# Reading the interface of a minibinder for CcgAII

The binder covers a surface of CcgAII, a protein from Enterobacteriaceae, made of short stretches of helix, the loop between them, and a cysteine-rich loop near the C-terminus. It is a helical minibinder of 79 residues.

Target sequence: MSDTVLDNNLRTQFNDISKRIMPMCGLIYELYQQRFSVEIDSVIDALPIAEREFALELARNEFDYLSLSERETQIQDFREDGLCSHGLDPDCCPCGCGM

Starting binder sequence: DEKEFFKELLKEIKDLFKEFLREMAESEGSEEIRQMMEKDFEEFLEQLEKAIERGSPHILKRLLKTYKFIILLKRFYVQ

The predicted pose of the binder on its target:
Amino acid sequence: MSDTVLDNNLRTQFNDISKRIMPMCGLIYELYQQRFSVEIDSVIDALPIAEREFALELARNEFDYLSLSERETQIQDFREDGLCSHGLDPDCCPCGCGM
Amino acid sequence: DEKEFFKELLKEIKDLFKEFLREMAESEGSEEIRQMMEKDFEEFLEQLEKAIERGSPHILKRLLKTYKFIILLKRFYVQ
């Protein structure tokens, strides 16, 4: 498969995923980023190994993808700042993350 | 003062989102999605106003993230 065809197919697929997820996240950027990245993990797992590095680079550079370990670090950093797992004041999180 | 500055930033964010909704309505898009986003946005912005009034921590970071999210929405839904 040529790099141009692979690039176009991946961009279309990532854009479709992004468009489905963005409206469901209530303007909470970190919730979008976490949900989008989970979907991207599944897409990449389904790719031939030779294509995975290209897909990861595209997702990172143009779609703000975070790996599982990066998402876990982000959540821990939020916890250390007294924030919910979405980076919000727990009392102001629409997801009800406060106690 | 700091609260007034944050309120001014929030006003700019509100204006930016209204601009986005107007642009979305002018393109071929789902009116159902637009209505859902408008409702969710108004609810979120009300919570941000309350957070500003309470002096909640990290308000500037949250305002900047909200601005970034609207820019991404314009990138993906208007074009």

All structures and binding outcomes here are computed, and none has been checked by experiment. Each step mutates the best design so far and is compared with it.

## The rim of the interface

Step 1. What does H58K do, in the binder's loop between helices 2 and 3?

Result: Predicted binding is stronger, and K58 is carried forward. The histidine touches the target's D81 and L83, while the lysine keeps only L83. Elsewhere, binder Q47 and A51 meet target P94 and C92, and binder R54 forms a salt bridge with target D91. The benefit may therefore come from how helix 2 settles against the cysteine-rich loop.

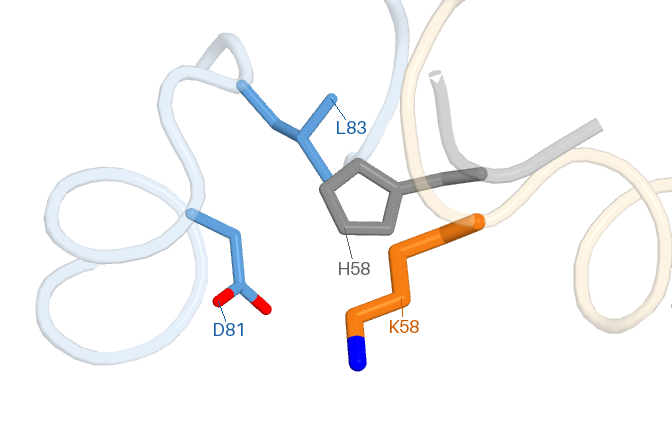
H58K beside target D81 and L83, with the old side chain in gray, the new one in orange and target residues in blue. Each close-up shows one of several predicted models, with close polar atoms joined by dashes; the text goes by what most predictions agree on, which may be fewer bonds.

Step 2. How does D40T, which removes a negative charge from helix 2, affect the design?

Result: The mutation is predicted to be tolerated, with essentially no change, and D40 stays. The aspartate rests against target G26, which the threonine only grazes. That contact seems to matter little.

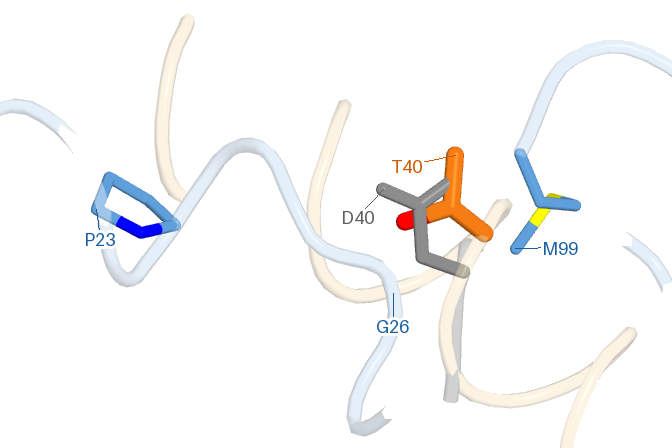
D40T with target P23, G26 and M99.

## Helix 3 and the surface facing it

Step 3. What follows from F76Q, an aromatic ring exchanged for an amide?

Result: Predicted affinity is higher, and Q76 joins the best design so far. The phenylalanine lies against target N15, S18 and M22. Glutamine keeps M22, reaches K19 and hydrogen-bonds to N15, although binder K65 loses a contact with target E30. This patch is largely polar, so an amide that can pair with it plausibly suits it better than a ring.

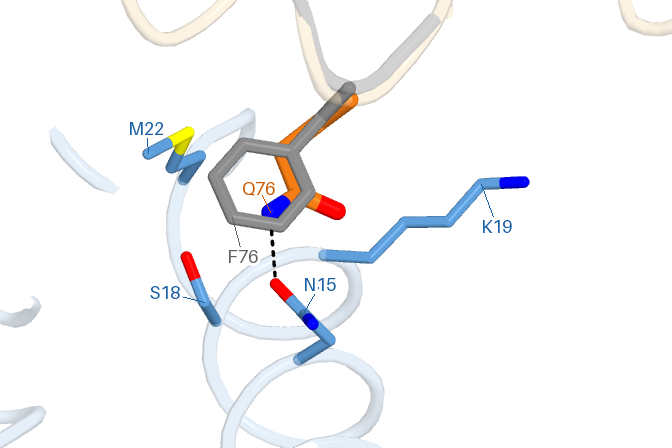
F76Q with target N15, S18, K19 and M22.

Step 4. How does the middle of helix 3 respond to F69R?

Result: Predicted binding is much weaker, so F69 remains. The ring nestles among target M22, C25, L27, I28, Y29 and Y32. Arginine hydrogen-bonds to the backbone of M22 and G26 but gives up C25 and I28. Those bonds probably cannot repay the cost of putting a charge into a largely hydrophobic pocket.

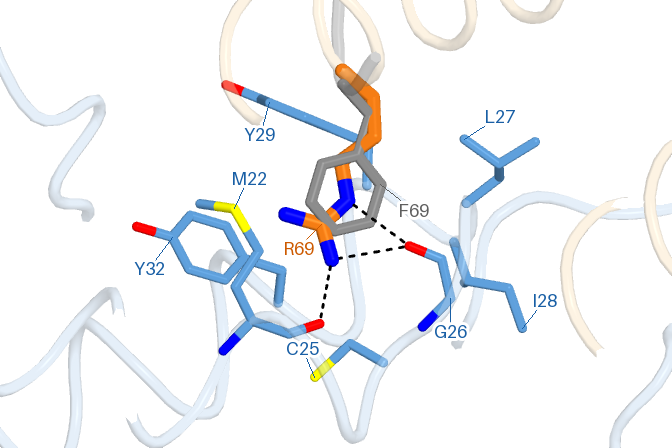
F69R among target M22, C25, G26, L27, I28, Y29 and Y32.

Step 5. What happens when E28M, in a binder loop, is combined with R62H in helix 3?

Result: The pair is predicted to diminish binding and is dropped. Binder position 28 has no lasting contact with the target in either form. R62 makes a salt bridge with target E30, hydrogen-bonds to the backbone of H86 and G87, and leans on L88. Histidine retains G87 and L88 but loses E30 and H86. That is the likelier cause, though the mutations are not separated.

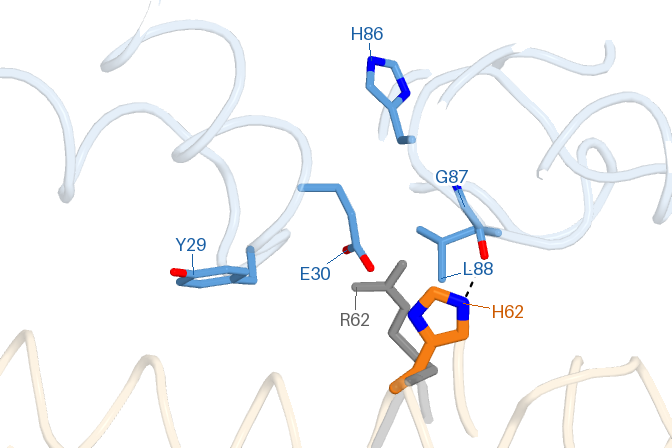
R62H with target Y29, E30, H86, G87 and L88.

Step 6. What comes of R54L in helix 2 together with F69W in helix 3?

Result: Predicted binding falls sharply, and neither is kept. The binder can no longer be placed reliably on the target, so there are no new contacts to read. Leucine cannot reproduce the salt bridges from R54 to target D89 and D91, and tryptophan may be too large for the pocket around F69. Either mutation, or both, could be responsible.

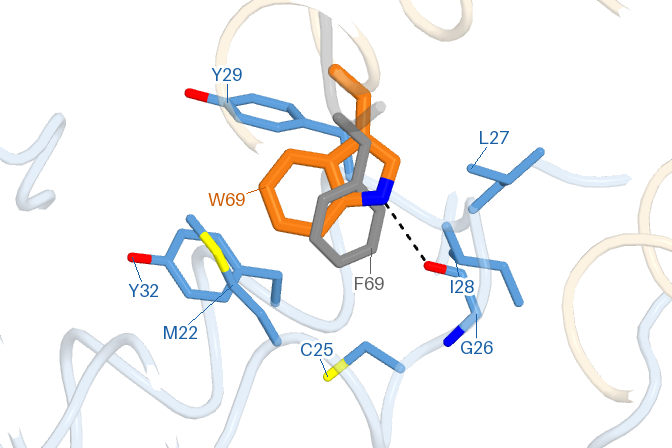
F69W with target M22, C25, G26, L27, I28, Y29 and Y32.

Step 7. What is the effect of R62G, made alone?

Result: It is predicted to be severely damaging, and R62 is retained. Glycine holds on to none of the arginine's partners, target E30, H86, G87 and L88, and binder F44 also parts from L88. The arginine appears to tie two separate stretches of the target to the binder. Glycine may also loosen helix 3.

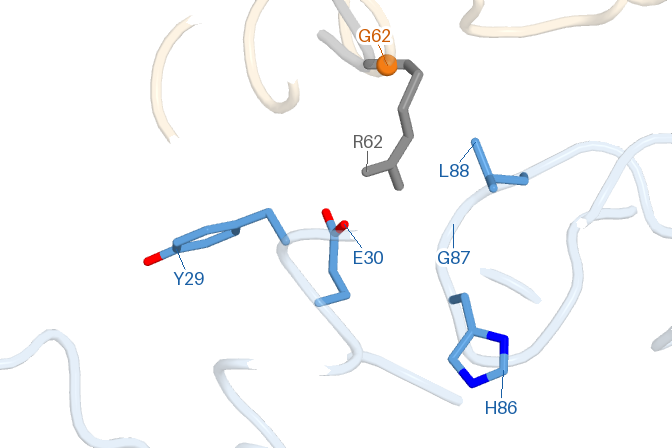
R62G with target Y29, E30, H86, G87 and L88.

Step 8. How does the design fare with F69T, a small, uncharged side chain?

Result: Predicted affinity is far lower, and the mutation is discarded. Of the target pocket that surrounds the phenylalanine, threonine reaches only L27. Since no charge is introduced here, the outcome suggests that filling the pocket matters in its own right.

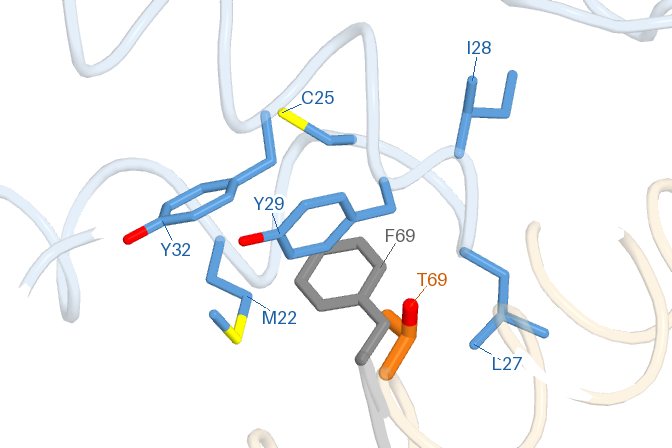
F69T with target M22, C25, L27, I28, Y29 and Y32.

## Around the target's M22 and L27

Step 9. What does F41E, an acid in place of a ring on helix 2, bring about?

Result: Predicted binding is weaker, so F41 stays. Both side chains touch target L27, but a carboxylate is a poor companion for leucine, which may explain the loss. Farther along the helix, binder Q47 lets go of target C93, and binder K50 of D91 and C92.

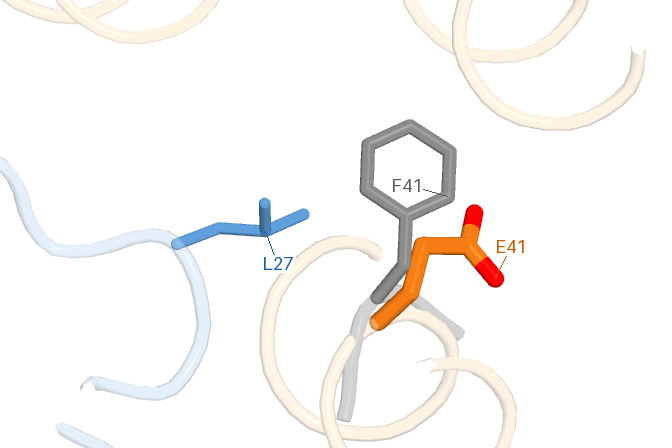
F41E next to target L27.

Step 10. And L73F, which places a ring on helix 3?

Result: This mutation is predicted to diminish binding greatly and is set aside. Leucine touches target M22, and phenylalanine touches both M22 and L27, so the local contacts do not explain the outcome. The ring may crowd the interface and shift the binder, as Q47 and K50 again lose contacts with the cysteine-rich loop.

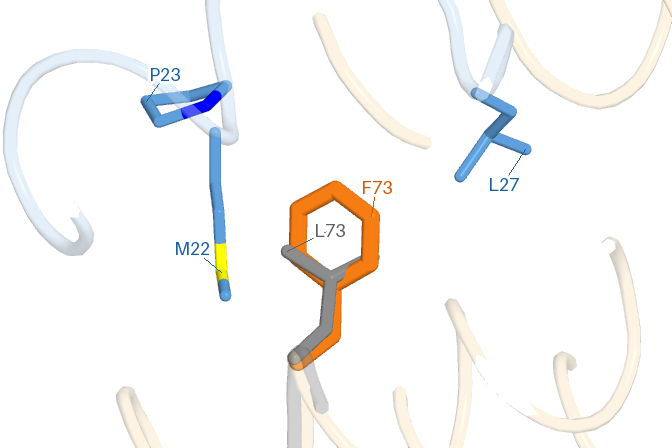
L73F with target M22, P23 and L27.

Step 11. What if K58H in the loop accompanies Q76Y in helix 3?

Result: Predicted affinity drops a long way, and K58 and Q76 both remain. The histidine touches target D81 in place of L83. Tyrosine lies against target N15 and M22, without the glutamine's hydrogen bond to N15 or its contact with K19. One mutation reverses step 1 and the other restores an aromatic ring at 76, so both may contribute.

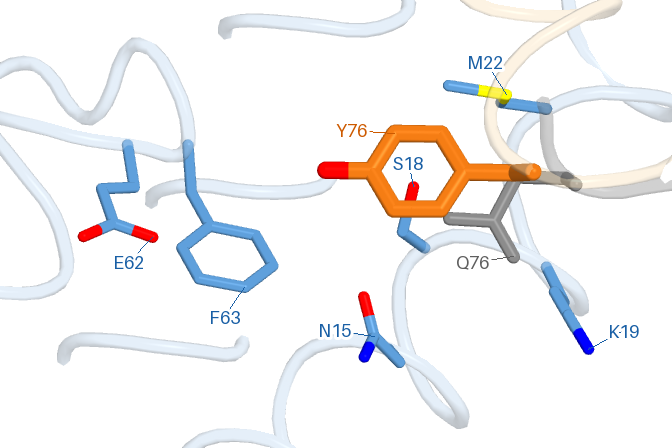
Q76Y with target N15, S18, K19, M22, E62 and F63.

Step 12. How do R62A and Q76M, both in helix 3, act together?

Result: They are predicted to be damaging, and neither is adopted. Alanine just brushes target L88, with no salt bridge to E30 and no bonds to the backbone of H86 and G87. Methionine keeps target M22 but loses N15 and K19. Polar links vanish at both positions, and their shares of the loss cannot be told apart.

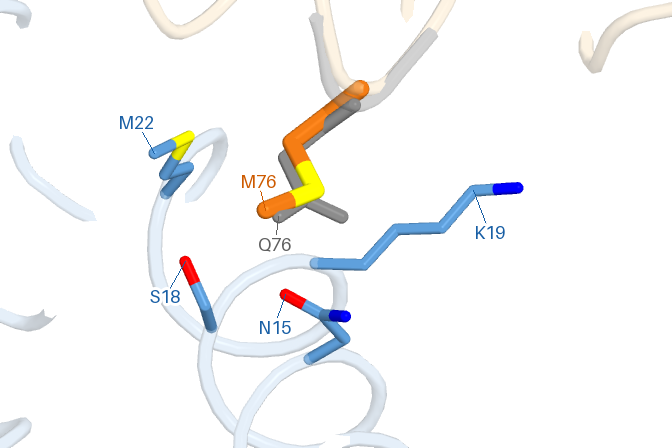
Q76M with target N15, S18, K19 and M22.

## Across helices 2 and 3

Step 13. What results from E43L in helix 2 along with L72M in helix 3?

Result: The pair is predicted to boost binding, and both mutations enter the best design so far. E43 has no persistent partner on the target, whereas leucine rests against P94. L72 touches target M22, and the longer, flexible methionine extends to Y29 and Y32 as well, while binder F69 gives up target C25. Each mutation adds nonpolar contact, a plausible source of the gain, but neither is tested alone.

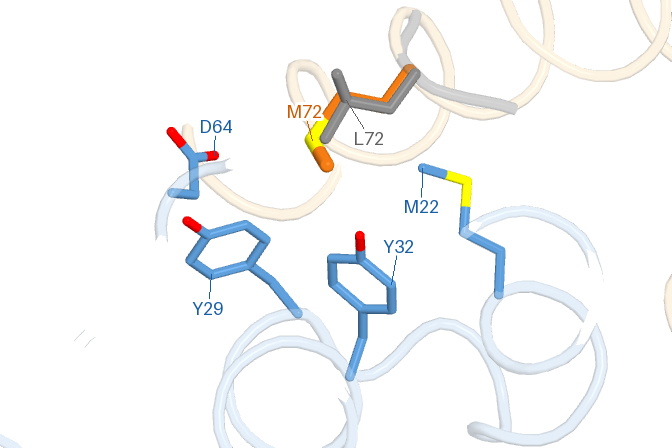
L72M with target M22, Y29, Y32 and D64.

Step 14. With L43 and M72 now in place, what does F69R do?

Result: Predicted binding is weaker, and F69 is kept. Arginine again bonds to the backbone of target M22 and G26, and it touches L27 and Y29 but loses I28 and Y32. Binder I33, M36 and D40 also come away from target P23, M24 and G26, respectively. The drop is smaller than in step 4, yet the pocket still seems to prefer the ring.

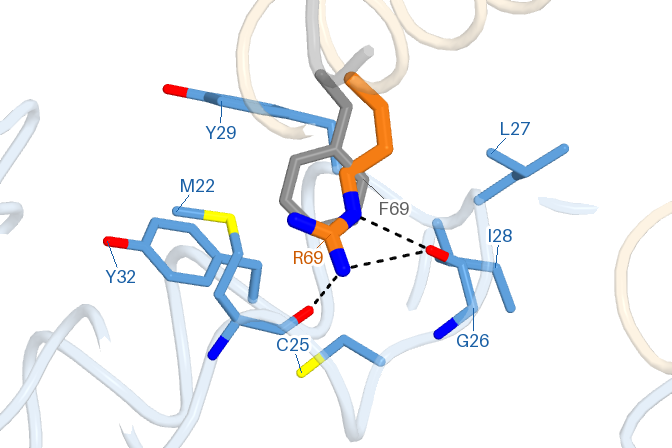
F69R with target M22, C25, G26, L27, I28, Y29 and Y32.

Step 15. What about F44I, one hydrophobic residue for another in helix 2?

Result: Predicted affinity is lower, so F44 remains. Phenylalanine spans two target loops, touching L27 and I28 in one and L88 and P94 in the other. Isoleucine keeps only L27 and L88, and binder L43 loses P94 too. New polar links elsewhere, including a salt bridge from binder K58 to target D81, do not compensate. The ring's breadth probably matters as well as its hydrophobicity.

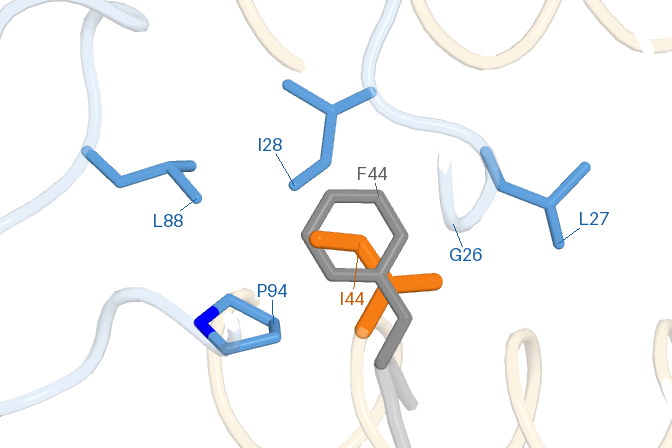
F44I with target G26, L27, I28, L88 and P94.

Step 16. How does Q47S in helix 2 combine with F69R?

Result: The combination is predicted to be highly damaging and is not carried forward. Q47 lies along target C92, C93 and P94, while serine reaches only C92, hydrogen-bonding to its backbone. R69 makes the same backbone bonds as before but loses the ring's contacts with target I28, Y29 and Y32. The fall is larger than with F69R alone in step 14, suggesting that shortening Q47 adds a cost in this setting.

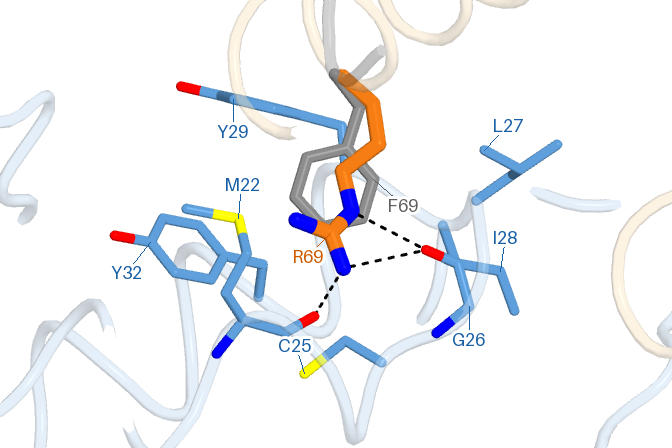
F69R, made alongside Q47S, with target M22, C25, G26, L27, I28, Y29 and Y32.

Step 17. What is the outcome of L43W in helix 2 with Q76R in helix 3?

Result: Predicted binding is far weaker, and both are rejected. Tryptophan keeps the leucine's contact with target P94 and adds C93, but binder F44 loses target I28, and binder K50 loses D91 and C92. Q76 hydrogen-bonds to both target N15 and S18 in the best design so far. Arginine keeps the S18 bond and reaches F63, but leaves N15 and K19. Extra bulk at 43 or a positive charge near K19 could be at fault.

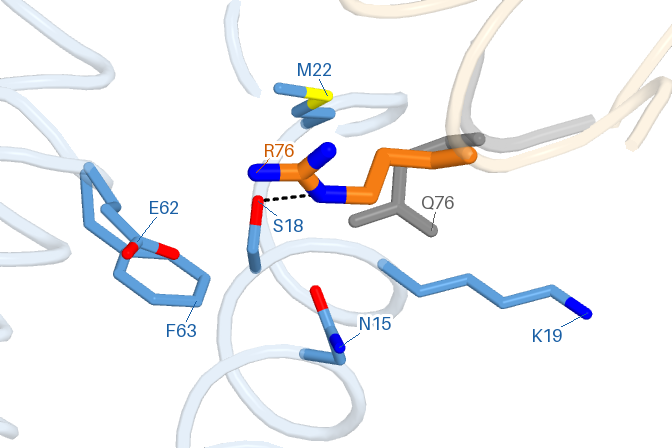
Q76R with target N15, S18, K19, M22, E62 and F63.

## The whole interface

The best design overall comes from step 13 and carries E43L, H58K, L72M and F76Q. Its predicted binding is much stronger than that of the starting design, and its interface is modelled with confidence.

Final binder sequence: DEKEFFKELLKEIKDLFKEFLREMAESEGSEEIRQMMEKDFELFLEQLEKAIERGSPKILKRLLKTYKFIIMLKRQYVQ

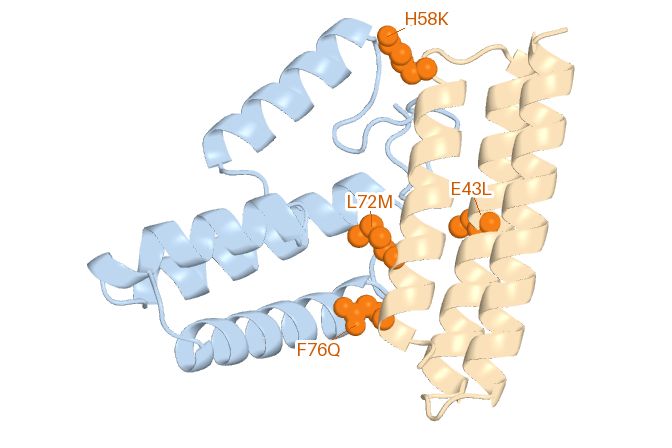
The final complex, with the target in pale blue, the binder in pale orange and the side chains that differ from the start as orange spheres.

The predictions favor a hydrophobic center built on phenylalanines. Binder F69 fills the pocket of target M22, L27, I28, Y29 and Y32, F44 bridges from L27 and I28 to L88 and P94, and F41 covers L27. Around them, medium-sized nonpolar side chains are preferred: leucine at 73 and, as a pair, leucine at 43 and methionine at 72.

Toward the edges, the predictions favor well-matched polar groups. Binder R62 links target E30 to the backbone of H86 and G87, and Q76 pairs with target N15 and S18. Lysine is preferred to histidine at 58, in a design where binder Q47, K50 and R54 line the cysteine-rich loop and R54 meets its aspartates.

The changes they disfavor are a charge at 41 or 69, a smaller side chain at 44, 62 or 69, and a phenylalanine at 73 or 76. An added hydrogen bond or salt bridge is not enough for higher predicted affinity when it comes at the expense of the hydrophobic center.